Side-chain swaps in an antibody against an Actinomycetes carrier domain-containing protein

The starting design is an antibody Fv, a heavy and a light variable domain, modelled against a largely helical patch on a carrier domain-containing protein from Actinomycetes.

Target sequence: MQSETQSMIENVARKNLARVLESDVAPGDLDLDTDLAGDYGLTSLNKVVFLMSACDEAGVSLASFTEPDVAGMTTLREVTEALTRHAGEVA

Starting design: VH: QVQLVQSGAEVKKPGASVKVSCKAFGYTFTDSAIHWVRQAPGQGLEWVGWIIIRIGKTNYAQKFQGRVTMTRDTSISTAYMELSRLRSDDTAVYYCARDEINIDSMDIWGQGTMVTVSS VL: DIQMTQSPSSVSASVGDRVTIACRASESVGSDLNWYQQRPGKAPQLLIYAASNLHSGVPSRFSGSGSGTDFTLTINSLQPEDFATYYCQQSYGLSRTFGGGTKLEIK

Here is the predicted structure of the unmutated complex.
Amino acid sequence: MQSETQSMIENVARKNLARVLESDVAPGDLDLDTDLAGDYGLTSLNKVVFLMSACDEAGVSLASFTEPDVAGMTTLREVTEALTRHAGEVA
Amino acid sequence: QVQLVQSGAEVKKPGASVKVSCKAFGYTFTDSAIHWVRQAPGQGLEWVGWIIIRIGKTNYAQKFQGRVTMTRDTSISTAYMELSRLRSDDTAVYYCARDEINIDSMDIWGQGTMVTVSS
Amino acid sequence: DIQMTQSPSSVSASVGDRVTIACRASESVGSDLNWYQQRPGKAPQLLIYAASNLHSGVPSRFSGSGSGTDFTLTINSLQPEDFATYYCQQSYGLSRTFGGGTKLEIK
């Protein structure tokens, strides 16, 4: 069951990824399970920019994530789940 | 013309601090990250850290944690690296290098700043 | 941190030779491996990014290959300006690590 929070965070993640990729792809057309680095070409530093924006918009602190956490988030689904967990921790 | 211009050579005593500047020309500074890389005389390249210019986020090599601070001033397109509690083995040329962050590589390098730490 | 090991540490070669330099990562870095050239007294210059992509303006006699842990820089038909030190560098995670360098000397 997807919460209102999880749906909002997914939309935030999609929008911020689309912006960083500078792609014509609409946020809604981004695939949740596609590899961010290998298939979308997201560089490691651009991943930090993406996560900073998404965290800020979702009300999650980027400091909640370690370097291994960042490396381990390889898809939009994983980013959404991680952000949702940390948003729930504040609650 | 895209280039990075660094501040001049420094001579410091052990225990002091040094702050090296790196001014960017010919590109949108806020679209980049700046890496700092050092090279001791006769030695290889050693990564010190990066700063993502737009957001000010930094990441430092573990060896330098607690001794290095990287900052930037976007109004003058300048990045800074400050290294504290200097030791003789900090003697090196310190380079700044641009990362366009879309290719995860250091594509433009400054000329280097020699920092000498001696008694 | 991911350790990067280059071999050989130095090599002597003649103009016109083909030279191969190896770089090994202590753990997989995918294709996130860059190569730099440093001429004596100069700043490094980017040659190859993402294992195999030539940086703008780099001659086609340079090529990179590999993925995971094992990477190779190849220089076909060495020119006088190619005598320099070469460094690999991983960009996989948030840290960066350079290899120890390979000094290419004129024979």

Residues are numbered sequentially along each chain, not by an antibody scheme. All structures here are computed rather than measured, as is each verdict on whether a swap strengthens, weakens or maintains binding.

Target L45 lies at the centre of the interface, against heavy W50 of CDR-H2 and heavy D99 and I101 of CDR-H3. CDR-H2 extends this nonpolar contact, with heavy I52 on target V48 and V49, and heavy I55 on target M52.

Beside it is a polar cluster. Target S44 forms hydrogen bonds with heavy D104, light R96 and the backbone of light G93, while the heavy I101 backbone bonds to target T43 and heavy N102 to target N46. Light L94 rests against target E67.

1. Light L94K ranks worse than the start. The leucine, in CDR-L3, lies against target E67, so a lysine might seem well placed for a salt bridge. The mutant cannot be placed reliably on the target, however, leaving no evidence for such a pair. Leucine's branched, nonpolar shape may matter more here than complementary charge.

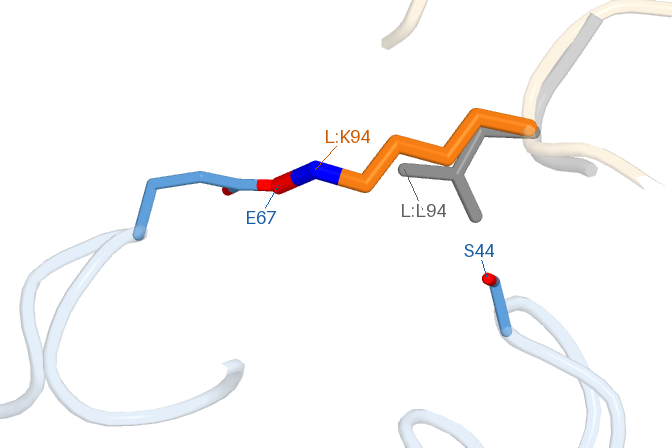
Light L94K near target S44 and E67, with the old binder laid onto the new pose; close-ups show the old side chain in gray, the new in orange and target residues in blue. Each close-up shows one of several predicted models, with close polar atoms joined by dashes; the text counts only contacts that most of the models share.

2. Heavy D99V is expected to reduce affinity relative to the start. The aspartate, in CDR-H3, contacts target L45, which valine would seem to suit. No dependable binding geometry emerges, so the contacts cannot explain the loss. One possibility is that the carboxylate helps shape the loop in a way that valine cannot.

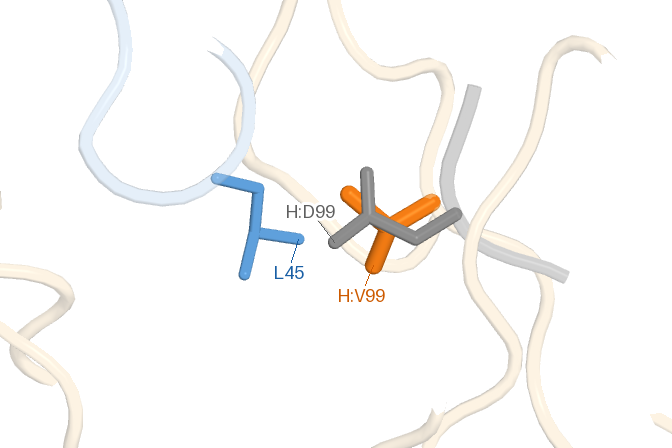
Heavy D99V, shown with target L45.

3. With heavy H35F/light L94A, predicted affinity falls, and the start remains the running best. Heavy H35, in CDR-H1, only grazes target L45, and phenylalanine replaces it with a larger ring that lacks its polar nitrogens. Alanine removes most of the light-chain side chain that meets target E67. The mutant's pose is uncertain, and the blame cannot be divided between the swaps.

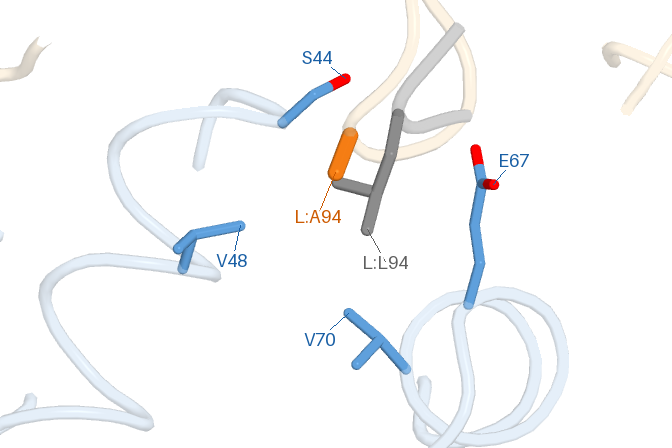
Light L94A, shown with target S44, V48, E67 and V70.

4. Light L94R scores below the start. Arginine puts a long, positively charged side chain where leucine meets target E67, and again the complex has no trustworthy pose. Together with the lysine mutant, this suggests that a nearby acid is not reason enough to give up a hydrophobic contact. An exposed salt bridge often returns little, because water already solvates both charges.

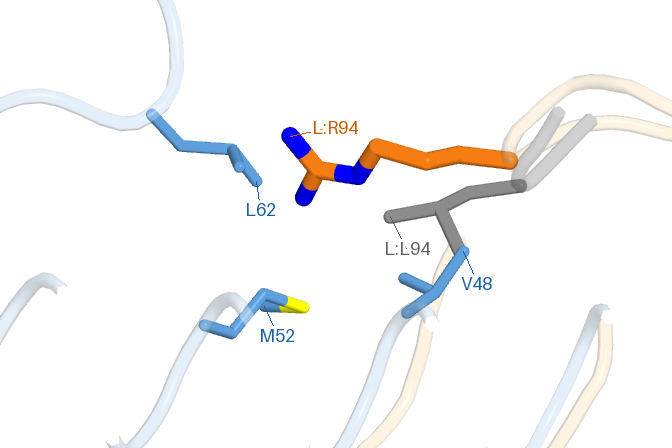
Light L94R with target V48, M52 and L62, the old binder overlaid on the new pose.

5. Heavy I55Y ranks better than the start and becomes the running best. This CDR-H2 position contacts target M52 both before and after the swap. Elsewhere, heavy K57 now reaches target M52 as well, and heavy I101 meets target V49. Aromatic rings pair well with methionine, so the gain plausibly reflects a broader contact face and closer seating of the surrounding loops.

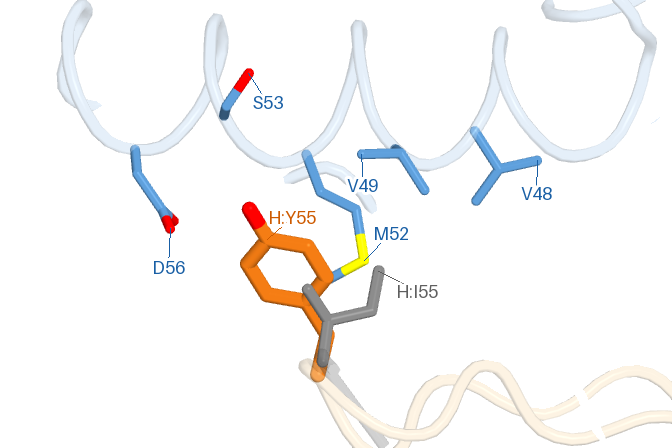
Heavy I55Y, shown with target V48, V49, M52, S53 and D56.

6. Heavy A33L lowers predicted affinity relative to the running best and is dropped. The alanine, in CDR-H1, hardly reaches target L45, whereas leucine sits against it. New contacts also join heavy Y55 to target D56, heavy K57 to target V48, and heavy D104, by a hydrogen bond, to target T43. But heavy I52 loses target V48, heavy D99 loses target L45, and the heavy I101 backbone loses its bond to target T43. The added bulk appears to shift the interface, trading established contacts for less useful ones.

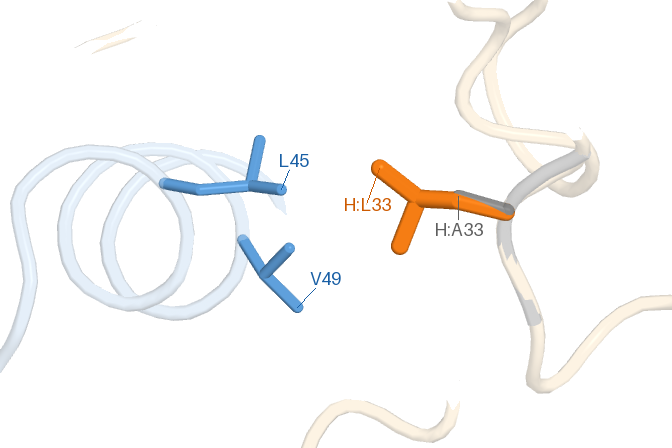
Heavy A33L with target L45 and V49, the old binder overlaid on the new pose.

7. Heavy N102S leaves predicted affinity about the same, so the asparagine stays. Although this CDR-H3 residue bonds to target N46 in the start, in the running best it merely brushes target T43. Serine makes only glancing contact with target T43 and N46. Exchanging small polar side chains probably costs little when neither is much engaged.

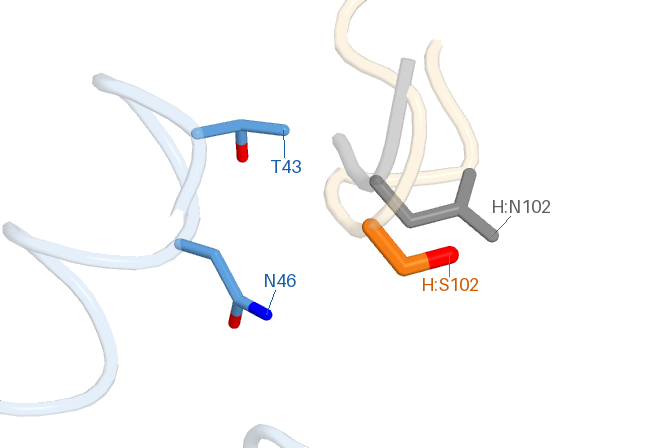
Heavy N102S, shown with target T43 and N46.

8. Heavy I52V/N59H ranks far worse than the running best and is set aside. Both positions are in CDR-H2, where heavy I52 covers target V48 and V49 and heavy N59 scarcely touches target E67. Valine is a carbon shorter and could leave a gap, while histidine could crowd the rim. Neither idea can be checked, because the swaps come together and the mutant has no reliable pose.

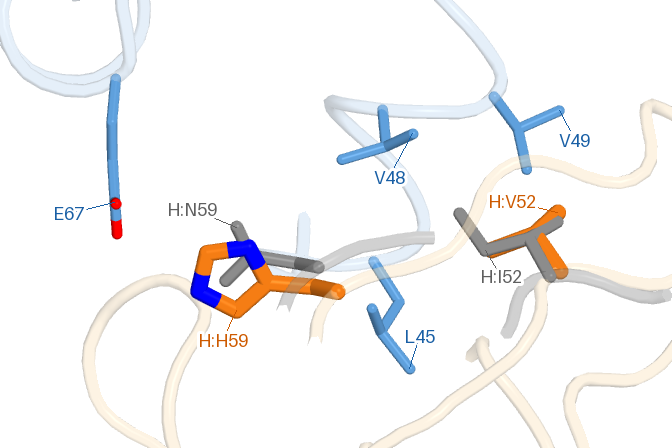
Heavy I52V/N59H, shown with target L45, V48, V49 and E67.

9. Light G93S is expected to enhance affinity, and it joins heavy I55Y in the running best. The glycine, in CDR-L3, bonds through its backbone to target S44, whereas serine forms a hydrogen bond with target E67. Neighbouring light L94 gains contact with target S44 and V48, and heavy Y55 with target V49. A hydroxyl is a good donor for a carboxylate, and replacing flexible glycine may also steady the loop.

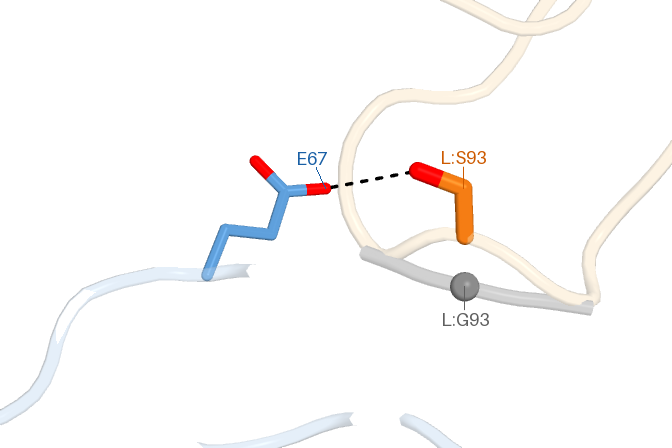
Light G93S, shown with target E67.

10. With heavy K57L/I101L, predicted affinity rises over the running best, and both swaps are carried forward. In CDR-H2, heavy L57 keeps lysine's contact with target M52 and adds target L62. In CDR-H3, heavy L101 retains target L45 and the backbone bond to target T43, and its packing against target N46 gives way to a backbone hydrogen bond. Heavy Y55 loses target V49. Removing a charge from a nonpolar patch and improving backbone bonding are both plausible benefits, but neither swap is tested alone.

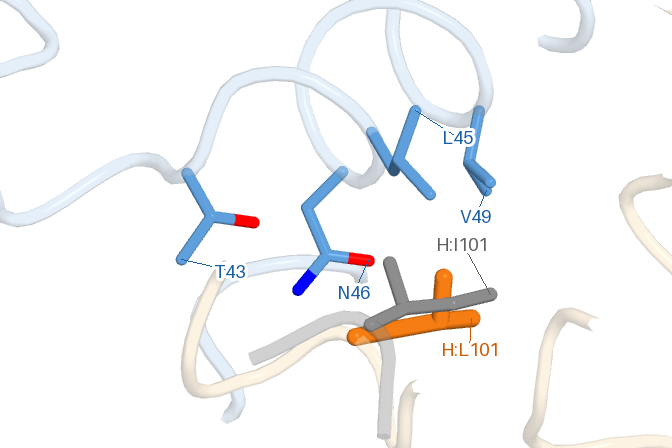
Heavy I101L, shown with target T43, L45, N46 and V49.

11. Heavy I103N scores about level with the running best and is not kept. At this CDR-H3 position, isoleucine and asparagine alike only skim target T43, which may be why such different chemistries are tolerated. The hydrogen bond from heavy N102 to target N46 disappears without evident cost, suggesting that it contributes little.

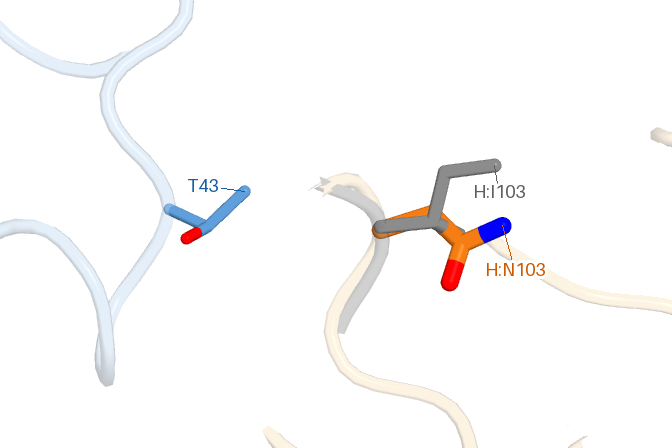
Heavy I103N, shown with target T43.

12. Light R96K is expected to preserve affinity, and the running best is unchanged. The arginine, in CDR-L3, bonds to target S44 and leans on target L45. Lysine keeps the bond but gives up the leucine contact, while heavy I52 picks up target L45. Either long, basic donor seems able to serve target S44.

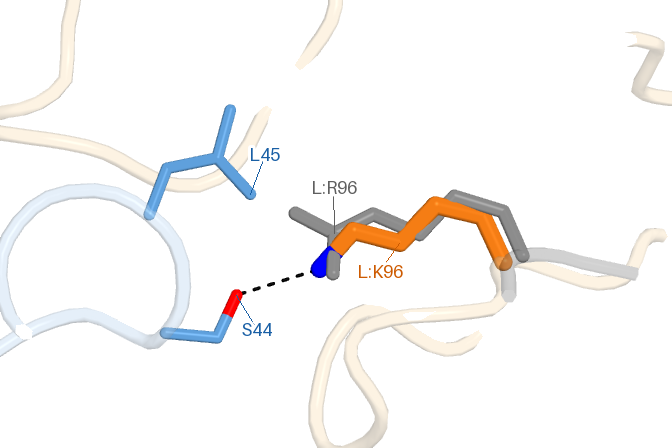
Light R96K, shown with target S44 and L45.

13. Light S95T ranks about the same as the running best, so the serine remains. Both side chains lie at the fringe of the CDR-L3 contact, just within reach of target E67. Threonine's extra methyl group apparently finds nothing to fill and nothing to obstruct.

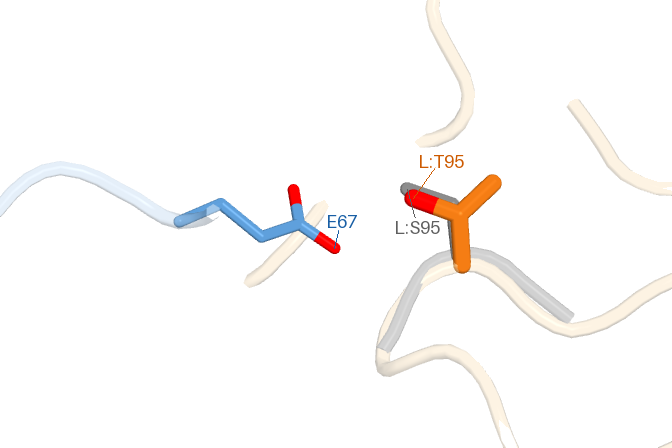
Light S95T, shown with target E67.

14. With heavy L57I, predicted affinity holds roughly steady, and the running best keeps leucine. In CDR-H2, leucine spans target M52 and L62, whereas isoleucine spans target V48 and M52. The nonpolar patch seems broad enough to accept either branching pattern, with one contact substituting for another.

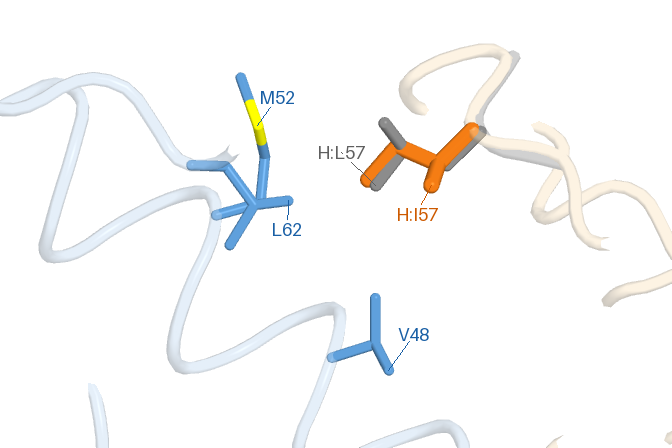
Heavy L57I, shown with target V48, M52 and L62.

15. Heavy I52F/L101Y scores far below the running best. Heavy I52 fits against target V48 and V49, and heavy L101 touches target L45 while its backbone bonds to target T43 and N46. Aromatic rings may overfill these central CDR-H2 and CDR-H3 sites. The mutant yields no credible pose, though, so crowding remains an inference and neither swap can be singled out.

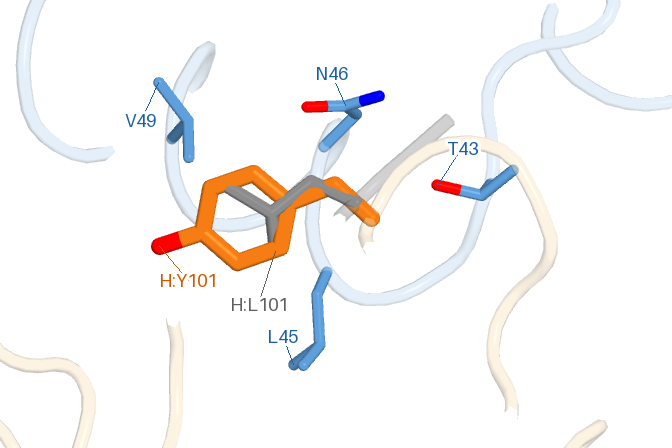
Heavy L101Y, shown with target T43, L45, N46 and V49.

The best design overall is mutant 10, which carries heavy I55Y/K57L/I101L and light G93S. It ranks far better than the start, and its interface is predicted with confidence.

Final design: VH: QVQLVQSGAEVKKPGASVKVSCKAFGYTFTDSAIHWVRQAPGQGLEWVGWIIIRYGLTNYAQKFQGRVTMTRDTSISTAYMELSRLRSDDTAVYYCARDELNIDSMDIWGQGTMVTVSS VL: DIQMTQSPSSVSASVGDRVTIACRASESVGSDLNWYQQRPGKAPQLLIYAASNLHSGVPSRFSGSGSGTDFTLTINSLQPEDFATYYCQQSYSLSRTFGGGTKLEIK

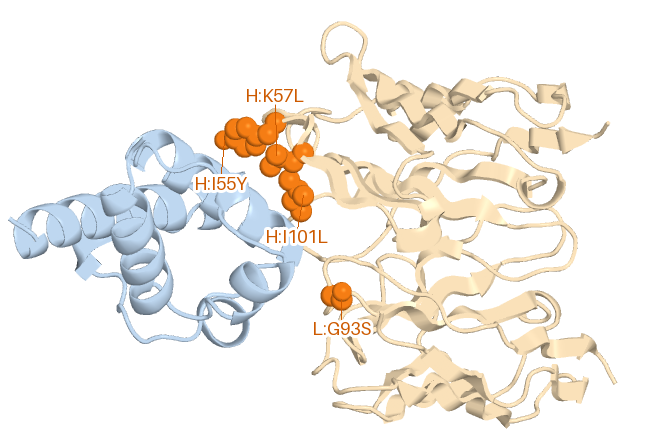
The whole final complex, with the target in pale blue, the binder in pale orange and the side chains that differ from the start as orange spheres.

The predictions favor a binder that covers target L45, V48, V49, M52 and L62 with well-fitted, largely nonpolar side chains. Heavy W50, I52 and L101 form the centre of that cover. Around target M52, tyrosine is preferred to isoleucine at heavy 55, and leucine and isoleucine do about equally well at heavy 57. Light 94 fares best as leucine, even beside acidic target E67.

At the polar edge, the favored design offers hydrogen bonds: the heavy 101 backbone to target T43 and N46, heavy D104 and an arginine or lysine at light 96 to target S44, and a serine at light 93 to target E67. Heavy W50 and D104 are never varied, so their importance is inferred from contacts alone. Heavy 102, heavy 103 and light 95 tolerate the small polar replacements tried, without gain.

The predictions argue against a positive charge at light 94, valine in place of heavy D99, and leucine's bulk at heavy 33. They also counsel caution with heavy H35 and especially heavy I52, although that evidence comes only from paired swaps. On the whole, they favor keeping side-chain size around target L45 much as it is, and building contact outward toward target M52, L62 and E67.